# Nanobody variants against a bacterial endoribonuclease L-PSP

The target is bacterial endoribonuclease L-PSP: MRPVRLHAPDAPAPKGFYSPAVRIGNLIFTAGQLPLDPKTGECLRGSVEEQTDLVIRNIKALLETNGSSLEHVVKSTIFIRSTDQWDAVNKVYSRYFENTTPPARGIYCGLDINYGLDIEMEVVAAIAEPEE

The starting nanobody, numbered sequentially rather than by an antibody scheme: QLQLQESGPGLVKPSETLSLTCTVSGGSVSGSYEDWGWIRQPPGKGLEWIGHISFSEITFYNPSLENRVTISVDTSKNQFSLKLSSVTAADTAVYYCARVNIFTREFEHRGQGTLVTVSS

Modelled complex:
């Protein structure tokens, strides 16, 4: 079974040698998503809450274009600049996932995030199955 | 063309709840990446951000107001709203609704504004 590069027209374009997401079987693996404007690639330098919101919007758009959704996320991996930001990130994250089966989650702190941003996040999600 | 219009009572008694509605026309309140917000201008003062709401209904409030503010969306009426509880004379202001550009922090397509006076 070979991995398939996925299409991401409504999420920020990749700025390097990587796929925005890859599918193998029924699972989608996203690249790390940054709080970038999906149209221009401009960094959102707002609060960590605003950056978390935008990162999750970008993941949502990527999944929905490819037959998945936030409620089909099985694993979330979150990288943040400082442990002091944990509660702010968790508050926004929890609002997005409060009506789902919560994903398995890792939050990792104390990192230099590219462009001096506060958060980077990636997910693994299942393809949504049709319902009758 | 996108247009926003504020509506609601212009006079509110102290300790009551200020309630305003913004009607969106020429666009959808539920569009992806759309953020909607409220600002106000007290007499003789500059503009003050109240808060905004994302299309996913995640809210971001001014910390000085957050215990008293609720912003919500009604997709069936293509509207969003502001409730500010326990008002005092300090809440007298011209209130504006707008689309929020989260990158520039600008308030776009701002309504005409509505004066709300808090008075006995």

All structures and binding outcomes here come from computation, not from measurement.

## Trial 1: Y33->R / I58->M

What happens with arginine in CDR1 and methionine in CDR2?

Result: The pair is predicted to be deleterious, so the start remains the running best. Binder Y33 rests against target P38, L54 and R57 and hydrogen-bonds to N58 and the R57 backbone, while binder I58 meets target R95 and Y96. The variant cannot be placed reliably. Arginine may be repelled by target R57, though methionine could share the blame.

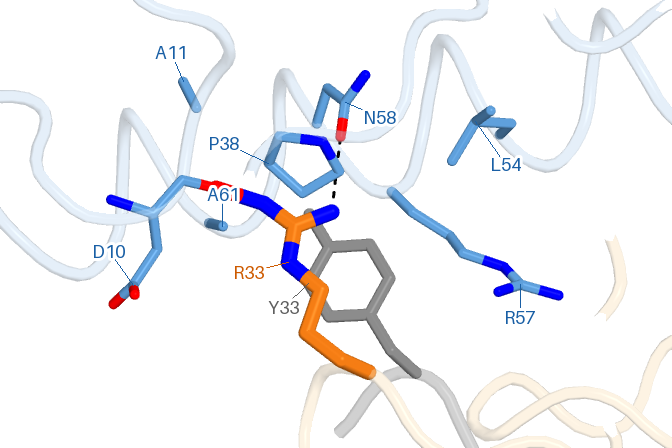
Y33->R near target P38, L54, R57 and N58, with the old side chain gray, the new one orange and target residues blue. Here and below, any dashes link polar atoms that lie close in one sampled model; a bond that most other predictions lack is treated as absent in the text.

## Trial 2: D35->E / S56->F

How does a longer CDR1 acid fare alongside an aromatic ring in CDR2?

Result: The prediction is deleterious. Binder D35 forms a salt bridge with target R57, and binder S56 sits against target Y96. No dependable pose emerges after the changes. Glutamate keeps the charge but may misplace it, and phenylalanine may be too bulky.

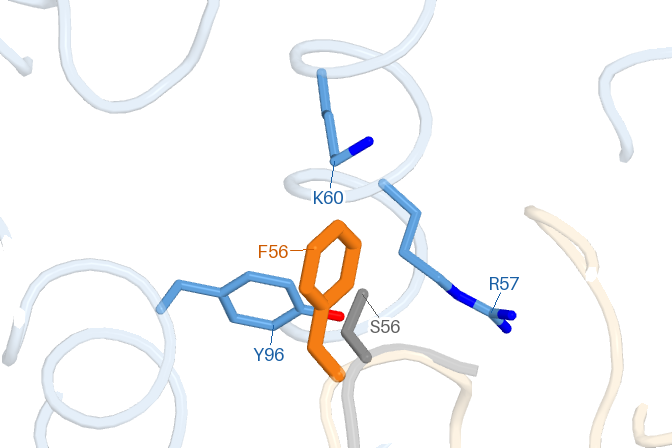
S56->F beside target R57, K60 and Y96.

## Trial 3: S56->Y / F103->R

What about tyrosine at 56, with arginine in CDR3?

Result: This too is predicted to be deleterious. Binder F103 lies against target D37, L44 and L54, a partly hydrophobic patch that probably suits a ring better than a charge. Tyrosine might also crowd target Y96, but the variant's placement is too uncertain to tell.

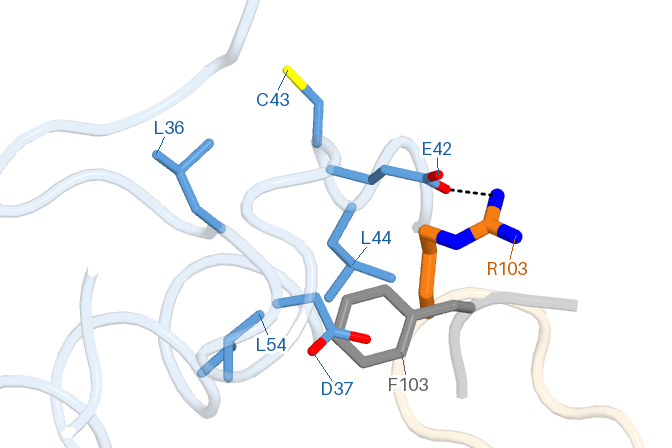
F103->R among target L36, D37, L44 and L54.

## Trial 4: E57->G / F60->K

What if CDR2 trades an acid for glycine and a ring for lysine?

Result: The changes are predicted to be beneficial, and both enter the running best. Binder E57 only grazes target R95, whereas G57 hydrogen-bonds to it through the backbone. Binder F60 lies against target E49, E50 and D53, while its lysine replacement finds no stable partner.

Elsewhere, binder S30 and S32 gain backbone hydrogen bonds to target K60 and R57, respectively. Binder Y33 switches a hydrogen bond from the target backbone at R57 to D10, and binder F103 leaves target L44. Glycine may let the loop settle differently, but neither change is tested alone.

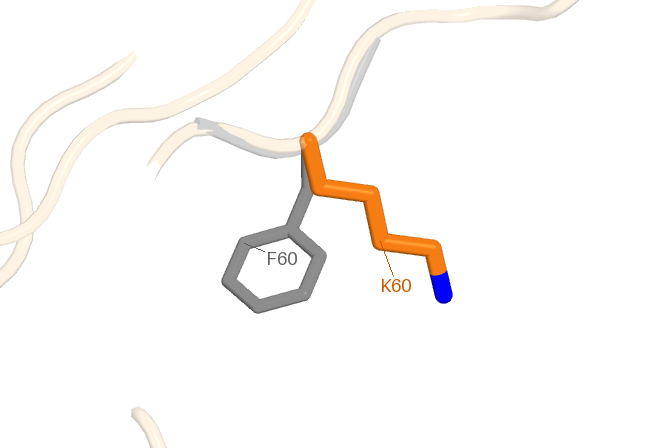
F60->K with the old binder laid onto the new pose and no target residue close enough to draw.

## Trial 5: S32->F / S54->Q

What comes of enlarging one serine in CDR1 and another in CDR2?

Result: A deleterious effect is predicted. Binder S32 hydrogen-bonds to target R57 and K60 and touches A61, while binder S54 just brushes target R57. The variant has no trustworthy pose, so crowding against this target helix is only a possible explanation.

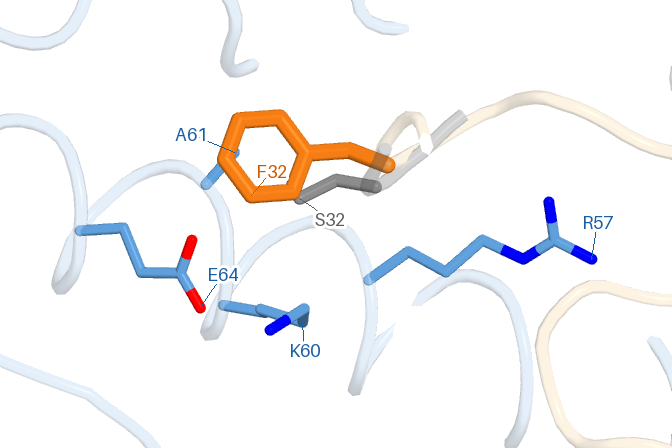
S32->F near target R57, K60, A61 and E64.

## Trial 6: G31->Q / R105->K

How do glutamine in CDR1 and a different base in CDR3 compare with the running best?

Result: They are predicted to be deleterious. Binder G31 hardly reaches target K60, and binder R105 forms a salt bridge with target E50. No clear binding mode remains. Glycine may permit a backbone shape that glutamine resists, or the shorter lysine may pair less well with the acid.

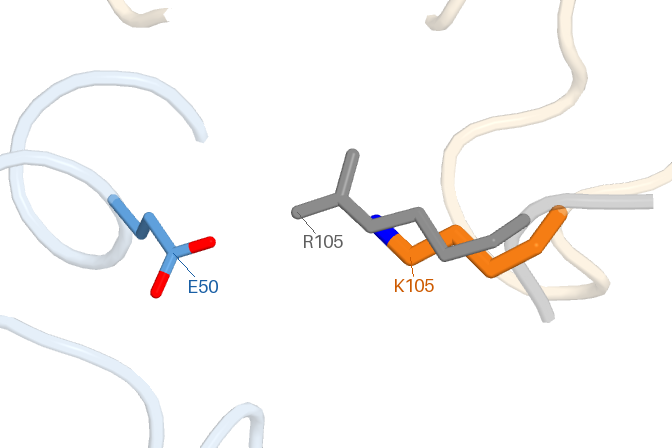
R105->K beside target E50.

## Trial 7: I58->F / F103->K

Suppose CDR2 gains a ring while CDR3 exchanges one for lysine. What follows?

Result: The combination is predicted to be strongly deleterious. In the running best, binder I58 touches target D53, and binder F103 covers target D37, P38 and L54. The variant lacks a reliable pose. As in trial 3, charge may be a poor substitute for the CDR3 ring.

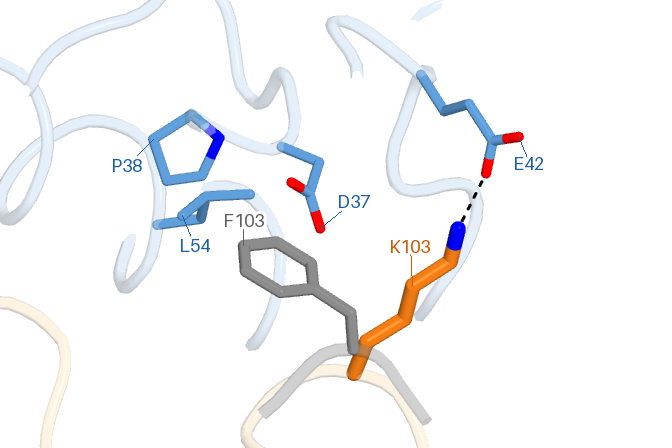
F103->K near target D37, P38, E42 and L54.

## Trial 8: S30->W / S32->I

What is the effect of making two CDR1 serines hydrophobic?

Result: It is predicted to be beneficial, and both changes are carried forward. Binder W30 trades serine's backbone hydrogen bond to target K60 for packing against target K60 and Y96. Binder I32 keeps the backbone bond to target R57 and the contact with A61, and now leans on target R57 and K60 in place of a hydrogen bond to the latter.

Arginine and lysine have hydrocarbon stems, and covering them may explain the gain. Binder F55 and S56 also come to rest on target R95, although binder R105 loses its salt bridge.

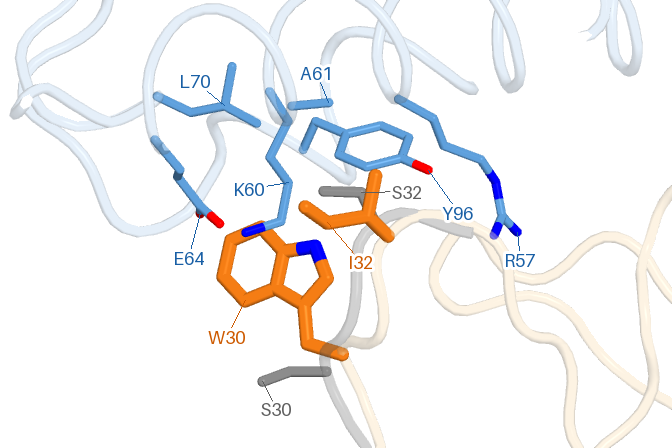
S30->W / S32->I near target R57, K60, A61 and Y96.

## Trial 9: Y33->L / K60->L

How does the binder respond to a leucine in each of CDR1 and CDR2?

Result: The predicted effect is strongly deleterious. Binder Y33 now contacts target P38, L54, R57, N58 and A61, with hydrogen bonds to N58 and the D10 backbone. Binder K60, in the running best, forms a salt bridge with target E50. Leucine side chains can supply none of these polar links, which may explain why no convincing pose appears.

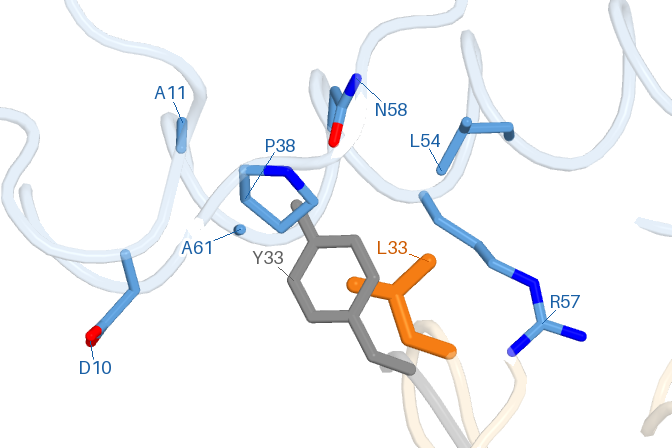
Y33->L, laid onto the earlier design's pose, near target D10, P38, L54 and N58.

## Trial 10: E34->W / R105->K

What does tryptophan in CDR1 do when paired with lysine at 105?

Result: Together they are predicted to be deleterious. Binder W34 retains the backbone hydrogen bond to target R57. Binder R105 only skims target E50, and K105 has no lasting contact. The cost may be indirect, since binder I32 loses target K60 and binder Y33 loses its bond to target D10.

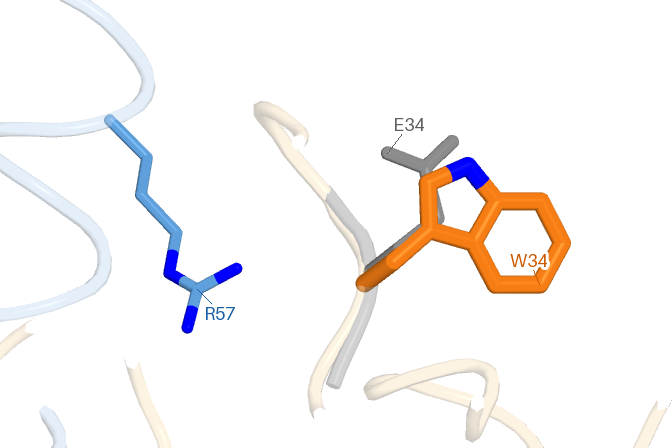
E34->W beside target R57.

## Trial 11: F55->Y / I58->R

What if CDR2 gains a hydroxyl and a positive charge?

Result: This is predicted to be strongly deleterious. Binder F55 lies against target R95 and Y96, with a backbone bond to R95, and binder I58 meets target E49, E50 and D53. Those acids might seem to invite arginine, yet the variant cannot be positioned with confidence. Repulsion from target R95 or an awkwardly buried hydroxyl could be responsible.

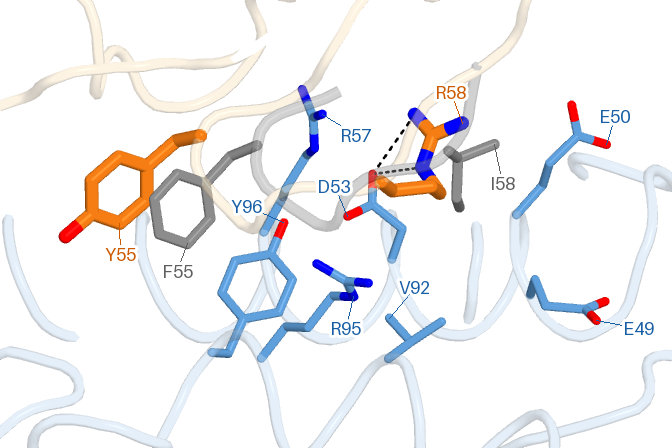
F55->Y / I58->R near target E49, E50, D53, R95 and Y96.

## Trial 12: D35->W / F103->R

How does a bulky ring in CDR1 combine with arginine in CDR3?

Result: A strongly deleterious outcome is predicted. The changes remove both the acid that pairs with target R57 and the ring that covers target D37, P38 and L54. Either loss could account for the absence of a settled pose.

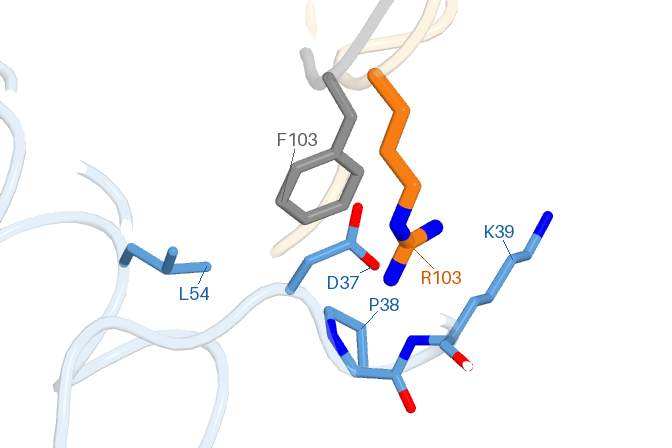
F103->R, laid onto the earlier design's pose, near target D37, P38, K39 and L54.

## Trial 13: Y33->W / S56->G

What follows from a larger ring at 33 and no side chain at 56?

Result: The pair is predicted to be strongly deleterious. Binder S56 hydrogen-bonds to target D53 and touches R95 and Y96, while binder Y33 bonds to target D10 and N58. The new arrangement is uncertain. Tryptophan is wider than tyrosine and lacks its hydroxyl, so it may fit poorly between target P38 and the helix.

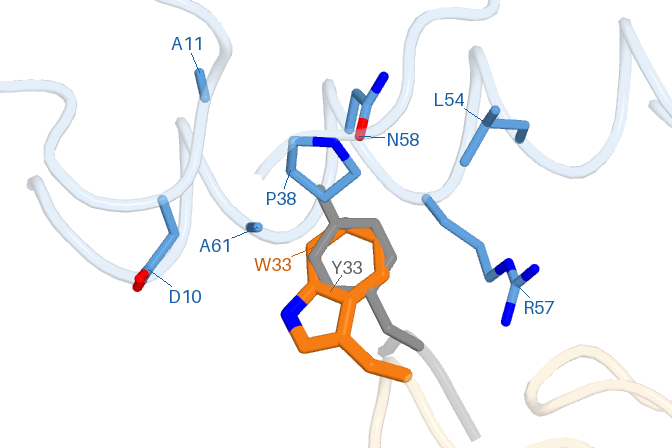
Y33->W among target D10, P38, L54, R57 and N58.

## Trial 14: S56->D / I58->K

How do two opposite charges in CDR2 fare?

Result: They are predicted to be deleterious. Binder D56 gains a salt bridge to target R95 but lacks serine's bond to target D53. Binder K58 meets target R95 instead of the acidic patch. Binder F55 shifts from target R95 toward R57 and K60, and binder E34 loses its backbone bond to target R57. The new salt bridge apparently fails to repay this rearrangement.

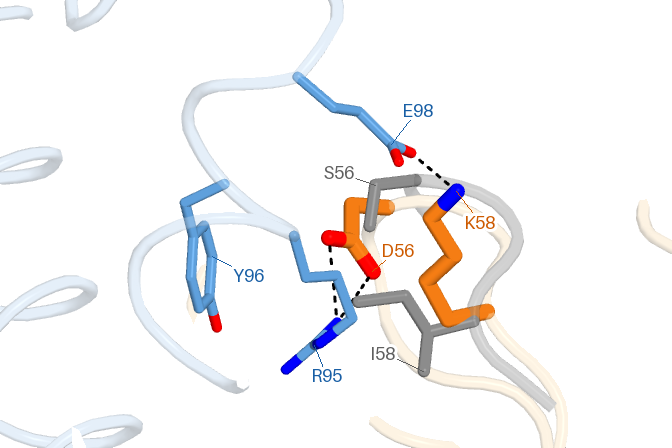
S56->D / I58->K near target R95, Y96 and E98, with the old binder laid onto the new pose.

## Trial 15: Y33->L / I58->N

What happens when leucine at 33 comes with asparagine at 58?

Result: The prediction is strongly deleterious. Leucine lacks the ring and hydroxyl that binder Y33 presents around target N58, and asparagine puts a polar group where binder I58 rests on target E49, E50 and D53. No credible pose results. The echo of trial 9 casts suspicion on position 33 without isolating it.

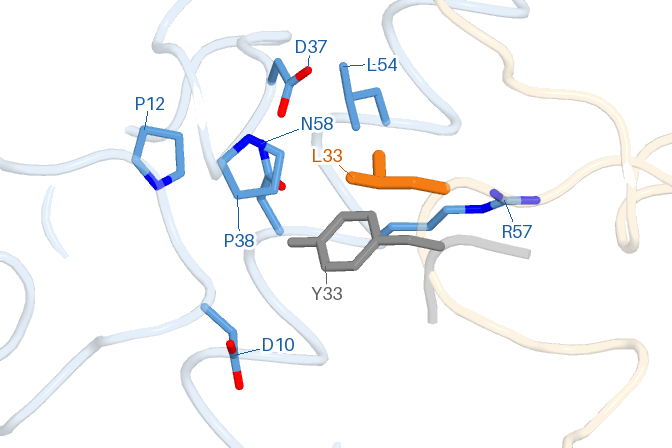
Y33->L near target D10, P38, L54, R57 and N58.

## Trial 16: Y33->W / F103->M

What if positions 33 and 103 both change but stay large and uncharged?

Result: This variant is also predicted to be strongly deleterious. Binder Y33 and F103 share target P38 and L54 as partners, and their replacements yield no well-defined complex. This patch may require particular shapes as well as hydrophobic bulk.

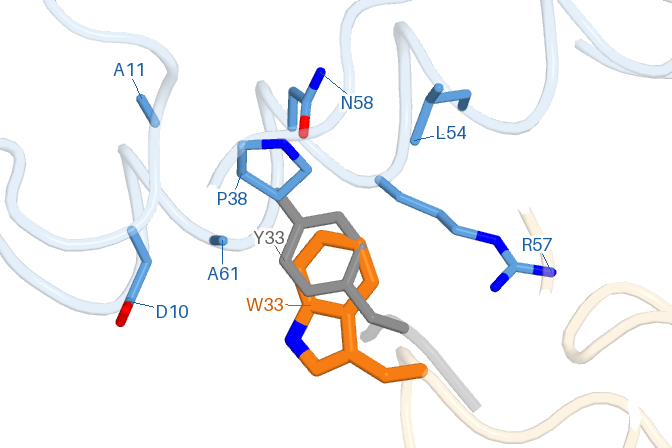
Y33->W beside target P38, L54, R57, N58 and A61.

## Trial 17: I32->L / S54->N

What do two conservative changes in CDR1 and CDR2 bring?

Result: Their predicted effect is deleterious. Binder L32 keeps isoleucine's contacts with target R57, K60 and A61. Binder N54 hydrogen-bonds to target D53 and rests on target R57, both of which serine scarcely reaches. However, binder E34 loses its bond to target R57, and binder F55 lets go of target R95 as binder G57 and I58 engage it. These mixed shifts do not clearly explain the outcome.

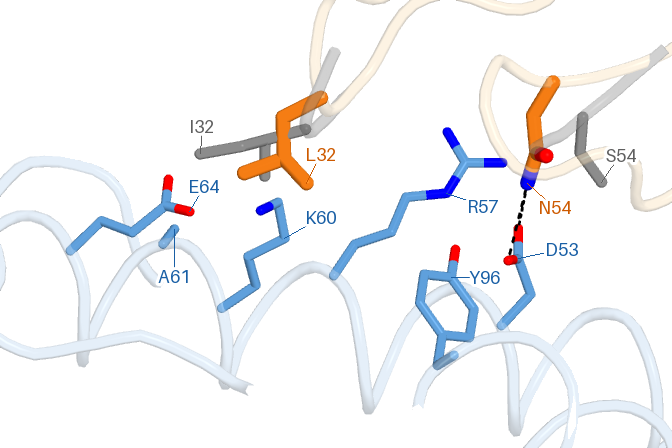
I32->L / S54->N near target D53, R57, K60 and A61.

## Trial 18: S56->G / K60->F

How does glycine at 56 fare when binder position 60 returns to phenylalanine?

Result: The pair is predicted to be beneficial and joins the running best. Binder G56 hydrogen-bonds through its backbone to target R95 and Y96, while binder S54 takes over the bond to target D53. Binder F60 replaces the salt bridge to target E50 with packing against E49 and E50. Binder F55 moves from target R95 to target K60.

Glycine may let the backbone approach the helix closely, though the ring could also contribute. Its acceptance here suggests that tryptophan is the larger problem in trial 13.

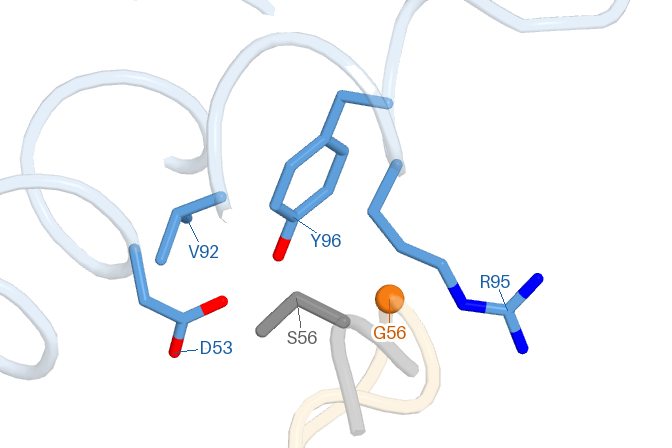
S56->G near target D53, V92, R95 and Y96.

## S30->W / S32->I / S56->G / E57->G together

Trial 18 gives the best design overall, and its four net changes are together predicted to be strongly beneficial relative to the start.

Its sequence is: QLQLQESGPGLVKPSETLSLTCTVSGGSVWGIYEDWGWIRQPPGKGLEWIGHISFGGITFYNPSLENRVTISVDTSKNQFSLKLSSVTAADTAVYYCARVNIFTREFEHRGQGTLVTVSS

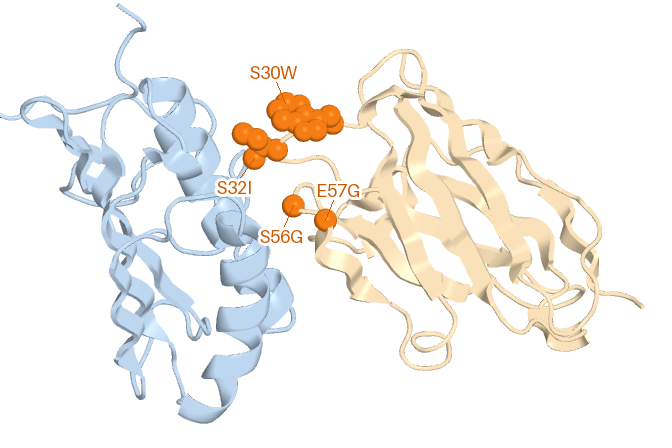
The whole final complex, with the target pale blue, the binder pale orange and side chains that differ from the start as orange spheres.

In CDR1 and CDR3, the predictions favor tyrosine at binder position 33, packed around target P38, L54 and R57 and hydrogen-bonded to N58, and phenylalanine at 103 against target L36, D37, L44 and L54. Binder I32 supplies a branched hydrophobic side chain over target R57, K60 and A61. Binder W30 arrives with it but has no clear contact in the final complex. Binder D35 and R105 provide complementary charges for target R57 and E50.

In CDR2, the predictions favor small residues at 54, 56 and 57, with serine bonding to target D53 and the G56 backbone to target R95 and Y96. Hydrophobic side chains surround them: binder F55 on target K60, binder I58 on target D53, V92 and R95, and binder F60 on target E49 and E50.

The predictions disfavor replacing binder Y33, D35 or F103, putting rings at 56, or placing charged or polar residues at 58. Because every trial pairs two changes, these preferences are inferences, firmest at 33 and 103, where every variant tried is predicted to be deleterious.